Target, a stress-induced protein from Bacillaceae: MKSFEELVNEQMLIMDKLLNMQTELDRYRELEEELRNRKKEQDLLSVQDDIMEMKKELNSIQNIFMQLTERVIESYQTKSSTEKIMHD

Starting binder, an 89-residue minibinder: SDSDIIEAIRFRRALRINLEFLRGLLAALKAALEEAEEEEDPDQPEEEEEEVQELQDFINIIEEQISKLEVLLDTFEKNPELYFFLPPQ

In silico complex, binder last:
Amino acid sequence: MKSFEELVNEQMLIMDKLLNMQTELDRYRELEEELRNRKKEQDLLSVQDDIMEMKKELNSIQNIFMQLTERVIESYQTKSSTEKIMHD
Amino acid sequence: SDSDIIEAIRFRRALRINLEFLRGLLAALKAALEEAEEEEDPDQPEEEEEEVQELQDFINIIEEQISKLEVLLDTFEKNPELYFFLPPQ
Repeated sequence: MKSFEELVNEQMLIMDKLLNMQTELDRYRELEEELRNRKKEQDLLSVQDDIMEMKKELNSIQNIFMQLTERVIESYQTKSSTEKIMHD
Repeated sequence: SDSDIIEAIRFRRALRINLEFLRGLLAALKAALEEAEEEEDPDQPEEEEEEVQELQDFINIIEEQISKLEVLLDTFEKNPELYFFLPPQ
């Protein structure tokens, strides 16, 4: 069973990963637009495949974040209820 | 696709829920810090300073997480197409 603090740390790492992936997708979108404007069709198709794979990975990480958010909140509510009982 | 739109809505909601949760936690931590600082007991100086420092350290961590969530939410709202929708094919 992971503690509240361990779950908070995991959430921070996931948020860092999400931010890095957002930055990388921005770079690839700019490359895609450049290749489209220069009519580099083979390179464009390759970059579009890369973007699709990056979005799939991002979606997977976003699902992990959504599940982790629920676990973090539940862990805090359980900890808070236990501490309240002990002090009362 | 409709699935991508639904996932985008769910992710934005998860960001907002987490942000509201952490802001509530931050307020509770700051209230606890104020109570610890109002406890003026010269017989317990070192133990109280350690507890105050631990509270302050955790407050700093939560504030940093709130800042990261705000950036993540802002970036998502400006470019949602980038993060949830399939590239044009």

The site lies on the target's helices, where hydrophobic residues such as F4, M12, M15, L19, F65 and M66 sit among polar ones such as D16, Q22 and K55. The binder meets it with two helices and a trailing loop. Every structure and outcome here is computed, and none is measured.

Each trial edits the template, the best design so far. Residues belong to the binder unless marked as the target's.

## Trial 1

If R10H and E81K were made, would you call the result a stronger or weaker binder?

Prediction: Weaker. R10 in helix 1 only grazes target M66, and E81 in the loop only grazes target K55. A lysine might repel K55, but the variant has no reliable pose in which to check this.

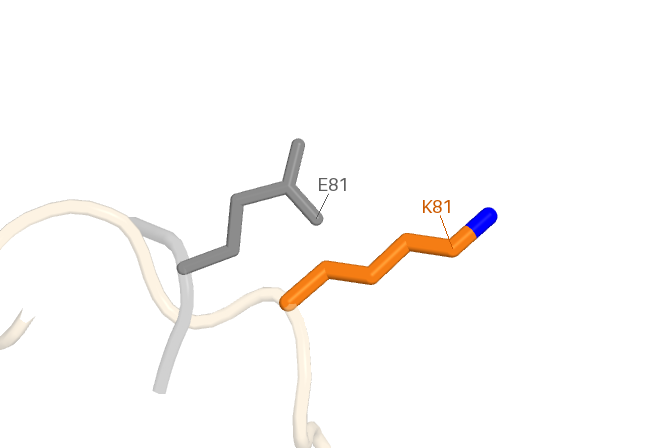
E81K overlaid on the template's pose, with the old side chain gray, the new one orange, and no target residue (otherwise blue) near enough to draw. Only one of the repeated predictions is pictured each time, with dashes for its possible hydrogen bonds; the text follows the consensus of the predictions, so the two can differ.

## Trial 2

Do R10K and N18V help or hurt?

Prediction: They hurt. Lysine keeps the charge at position 10, but valine cannot make the hydrogen bond from N18, in helix 1, to target Q11. With the binder's placement uncertain, neither edit can be singled out.

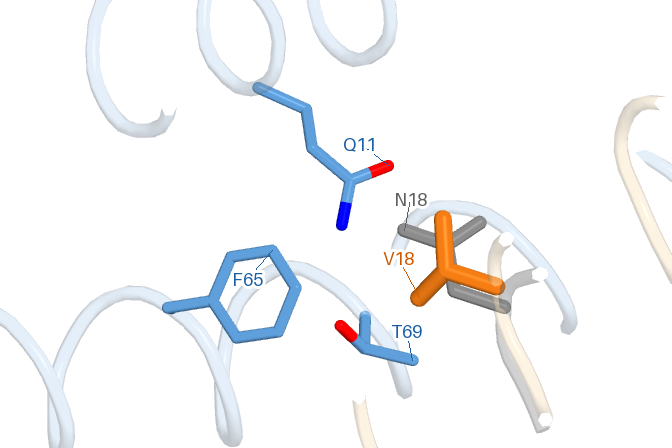
N18V with target Q11, F65 and T69.

## Trial 3

Would L25W and F85D be a step backward for this binder?

Prediction: Yes, binding worsens. L25 in helix 1 rests against target F4 and Y76, while F85 in the loop brushes target K55. Tryptophan may be too bulky, though the model finds no dependable arrangement to show it.

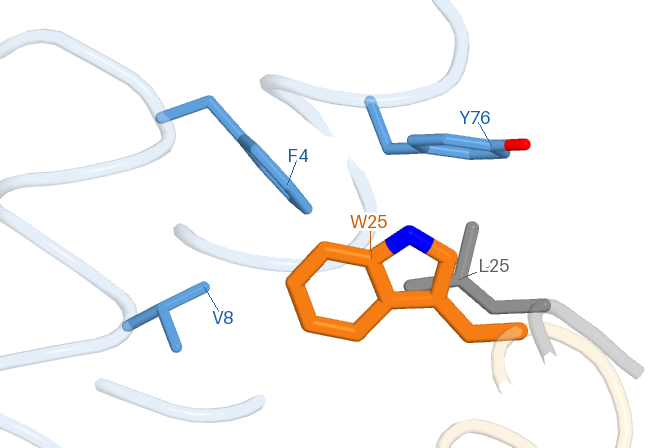
L25W with target F4, V8 and Y76.

## Trial 4

Were the binder to carry K68R and F84D, how would it fare relative to the template?

Prediction: Likely worse. K68 in helix 2 forms a salt bridge with target D16, and F84 in the loop has no lasting contact. Arginine preserves the charge, yet the pose becomes uncertain and the cause stays open.

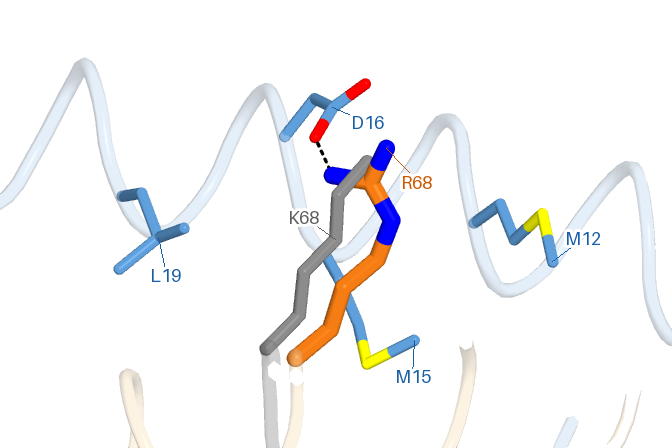
K68R with target M12, M15, D16 and L19.

## Trial 5

How does the F11M, E81I variant bind compared with the template?

Prediction: More weakly. F11 in helix 1 lies against target L18, Q62 and F65, and methionine lacks its rigid, flat ring. That loss may matter, but E81I also removes a charge, and no trustworthy pose emerges.

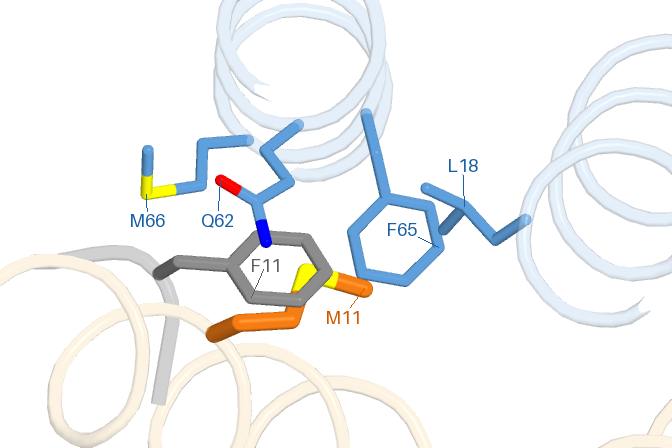
F11M with target L18, Q62, F65 and M66.

## Trial 6

Would F11W and A14S make a stronger or weaker binder?

Prediction: Much stronger. W11 keeps the contacts with target L18, Q62 and F65 and adds target M66. One helical turn away, S14 still touches target M66 but gives up target F65. The larger ring plausibly covers this patch better, although the edits are not tested separately. Both enter the template.

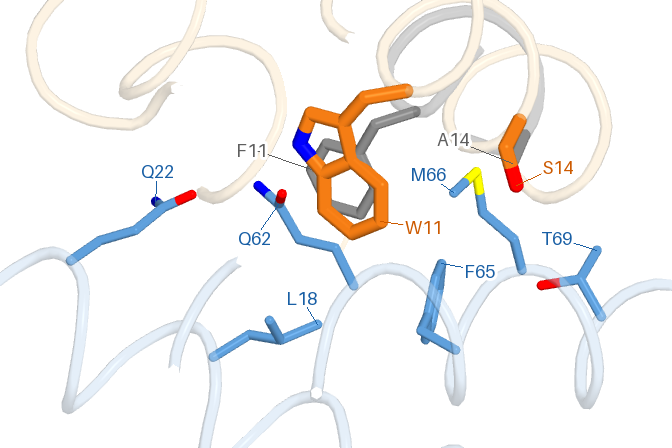
F11W and A14S with target L18, Q62, F65 and M66.

## Trial 7

Do Q65R and L82Q help or hurt?

Prediction: They hurt. In helix 2, R65 still lies against target M12 and M15 but loses glutamine's hydrogen bonds to the target backbone. In the loop, Q82 only skims target L25, D26 and R29, where leucine packed. A charge on a hydrophobic patch and a looser loop could each contribute.

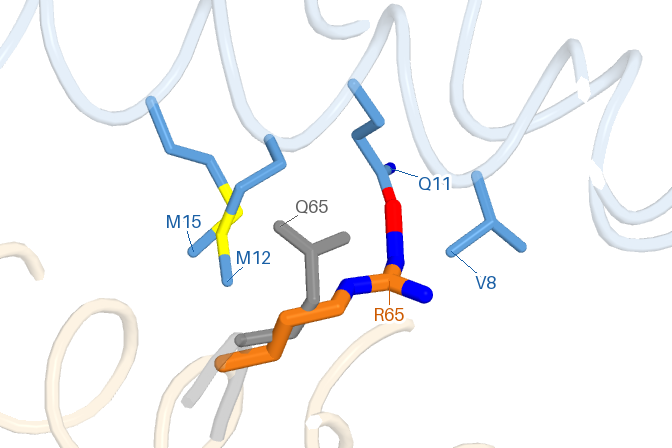
Q65R with target V8, M12 and M15.

## Trial 8

Would R10A and L22N be a step backward?

Prediction: No, a large step forward. A10 gives up most of arginine's contact with target M66, and position 22, also in helix 1, has no stable target contact before or after. Elsewhere, N18 gains target F65, F21 gains target V72 and F58 gains target V8, while other contacts lapse. The binder may settle differently, but the edited residues' own contacts do not explain the gain. Both edits are kept.

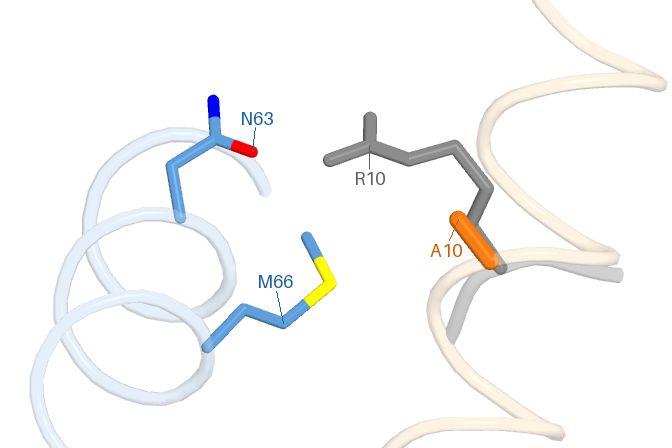
R10A with target N63 and M66.

## Trial 9

How would a binder carrying L25F and E81L fare against the template?

Prediction: Likely far worse. F25 touches target F4 and Y76 just as leucine did. L81 loses the backbone hydrogen bond that E81 makes to target K55, and F85 also slips off that lysine. Leucine has the same backbone groups, so the lost bond suggests that the loop shifts.

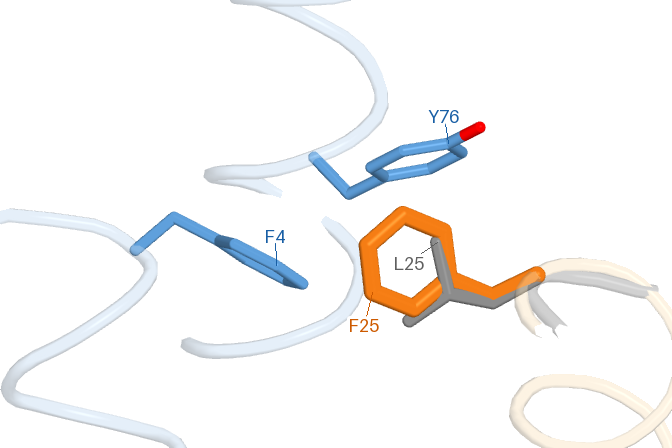
L25F with target F4 and Y76.

## Trial 10

How does the Q65V, T75R variant bind compared with the template?

Prediction: More tightly. V65 gives up hydrogen bonds to target Q11 and the backbone of target V8 but stays against target M12 and M15, which suit a nonpolar side chain. Further along helix 2, R75 keeps threonine's hydrogen bond to target Q22 and adds bonds to target T23 and the backbone of target L19. Arginine's reach and multiple donors probably suit this polar edge. Either edit could drive the gain, and both carry forward.

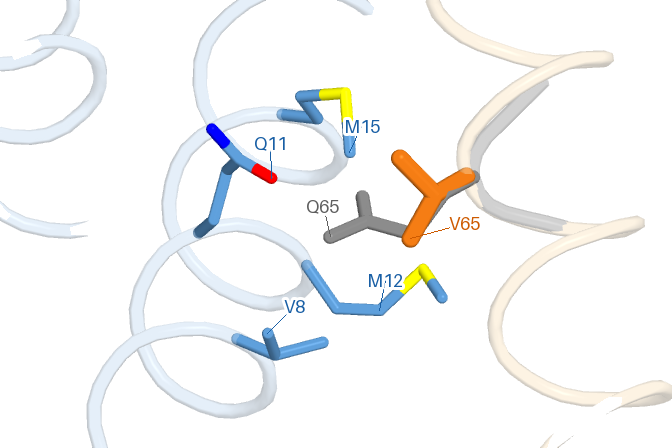
Q65V with target V8, Q11, M12 and M15.

## Trial 11

Would I62W and F85E give a stronger or weaker binder?

Prediction: Weaker. W62 in helix 2 reaches target F4 and V8, but F58 loses target F4, perhaps crowded out. E85 forms a salt bridge with target K55 in place of phenylalanine's packing on target M52, K55 and K56. The new contacts apparently do not repay those lost.

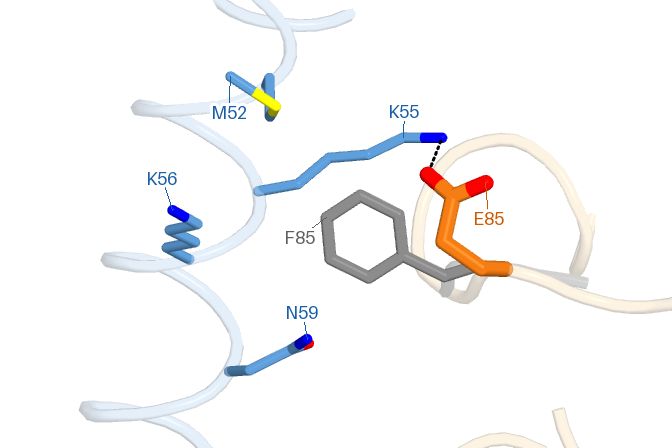
F85E with target M52, K55 and K56.

## Trial 12

Do I17L and V65I help or hurt?

Prediction: Neither. L17 in helix 1 sits more firmly against target I73, and I65 meets target M12 and M15 as valine does. These conservative swaps seem to be tolerated, and the template stays as it is.

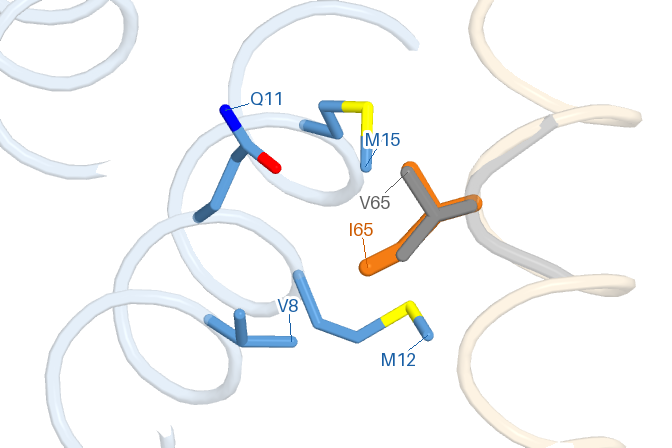
V65I with target M12 and M15.

## Trial 13

Would L69W and F85W be a step backward?

Prediction: Yes, binding worsens sharply. W69 in helix 2 keeps target M15 and F65 and adds target Q11, but W85 has no lasting hold on the target. F21 loses target F4, and the loop loses hydrogen bonds to target D26 and K55. The added bulk may unseat the binder.

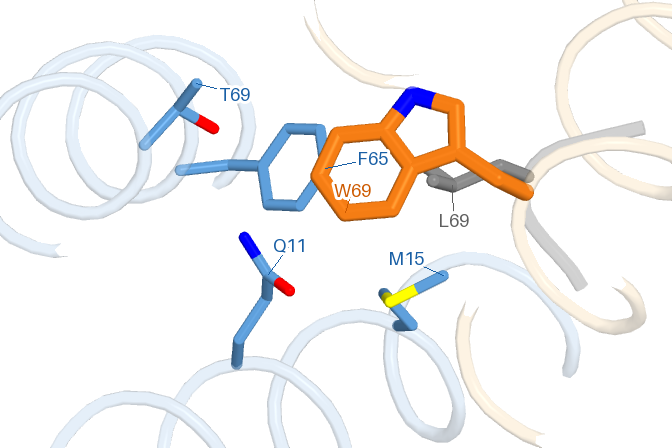
L69W with target Q11, M15 and F65.

## Trial 14

With F58H and E81Q, how would the binder fare relative to the template?

Prediction: Likely on par. H58 in helix 2 lets go of target F4 and E5, suggesting that this contact is dispensable. Q81 retains the backbone hydrogen bond to target K55, which evidently needs no negative charge. Neither edit is kept.

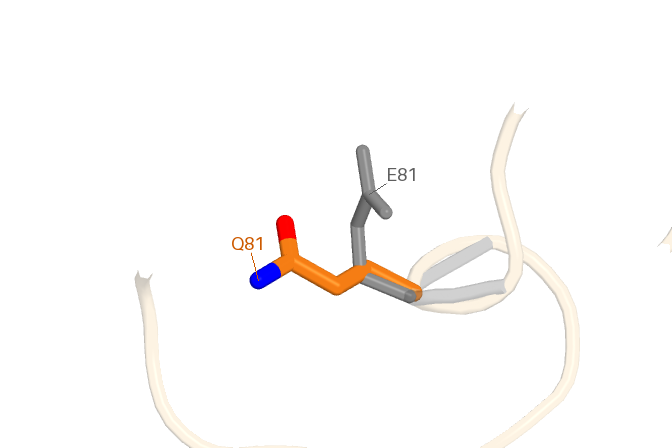
E81Q, with no target residue near enough to draw.

## Trial 15

How does the E7Y, L82M variant bind compared with the template?

Prediction: More weakly. Y7 in helix 1 turns a glancing contact into packing on target M66 and hydrogen bonds to target Q62 and the backbone of target N59. M82 adds target D26 alongside R29. However, F84 and F85 both lose their hold on target K55, which may outweigh these gains.

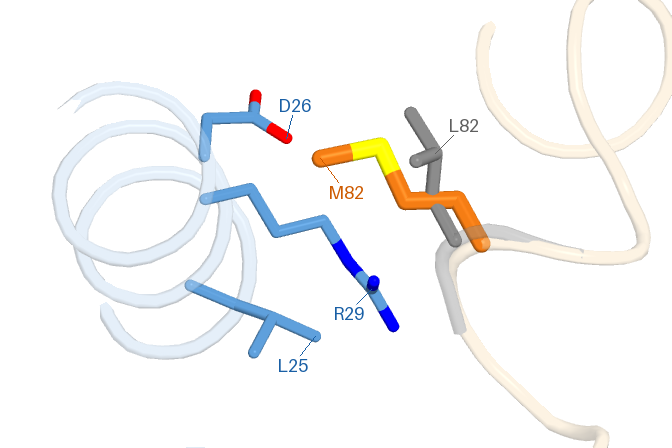
L82M with target L25, D26 and R29.

## Trial 16

Would F84W and F85W make the binder stronger or weaker?

Prediction: Weaker. W84 touches target N59 and Q62 but loses the backbone hydrogen bond to target K55. W85 only grazes target M52 and K55. Both variants with W85 lose packing here, so tryptophan probably fits less well than phenylalanine.

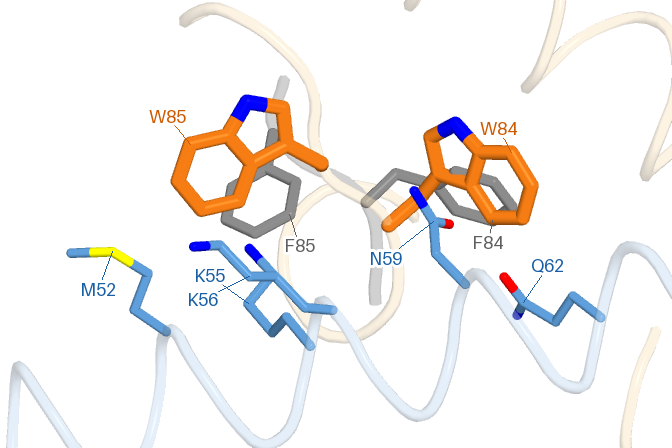
F84W and F85W with target M52, K55, N59 and Q62.

## Trial 17

Do L25F and K68M help or hurt?

Prediction: Neither. F25 again meets target F4 and Y76. M68 keeps target M15 and L19 but loses target M12 and the salt bridge to target D16, which therefore seems optional. Tolerance of L25F here points toward E81L as the problem in trial 9, though the templates and partner edits differ. Neither edit is adopted.

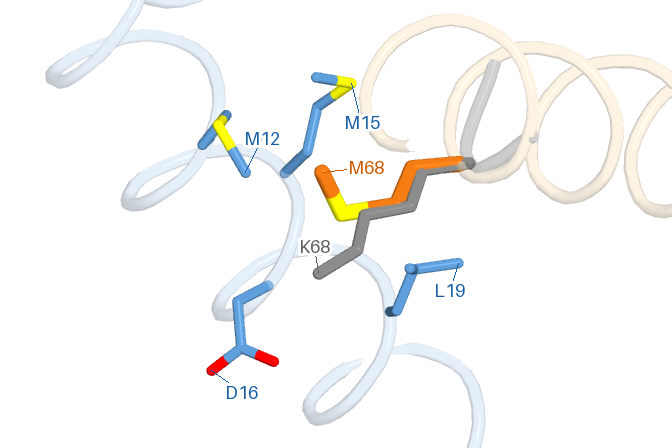
K68M with target M12, M15, D16 and L19.

## The resulting design

The best design comes from trial 10 and carries R10A, F11W, A14S, L22N, Q65V and T75R. It is predicted to bind far better than the start, with a confidently modelled interface.

Final sequence: SDSDIIEAIAWRRSLRINLEFNRGLLAALKAALEEAEEEEDPDQPEEEEEEVQELQDFINIIEEVISKLEVLLDRFEKNPELYFFLPPQ

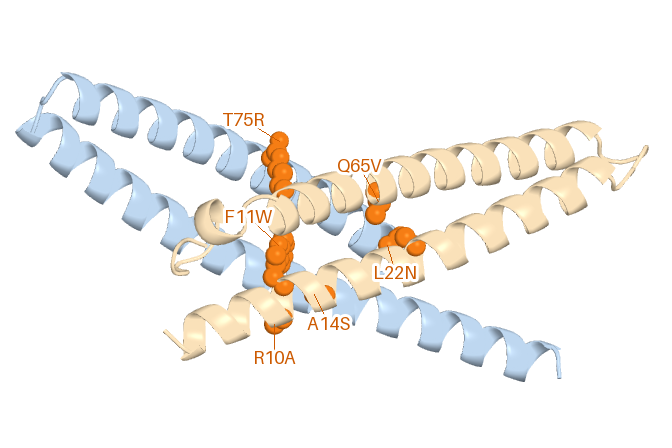
The final complex, with the target pale blue, the binder pale orange and the changed side chains as orange spheres.

## What this target wants

The predictions favor broad hydrophobic coverage, although paired edits leave individual contributions uncertain. In helix 1, they favor a large aromatic at 11 against target Q62, F65 and M66, with small residues at 10 and 14. N18 hydrogen-bonds to target T69, while F21 and L25 cover target F4 and Y76.

In helix 2, they favor valine or isoleucine at 65 over target M12 and M15, leucines at 69 and 72 against target M15, and arginine at 75 to reach target Q22 and T23. The ring at 58 and the charge at 68 appear less important.

The loop fares best when it stays against target K55, with glutamate or glutamine at 81, leucine at 82 and phenylalanines at 84 and 85. The predictions discourage variants with tryptophan at 25, 62, 69, 84 or 85, arginine at 65, or an acid at 85, and new contacts that come at the expense of the loop's hold on the target.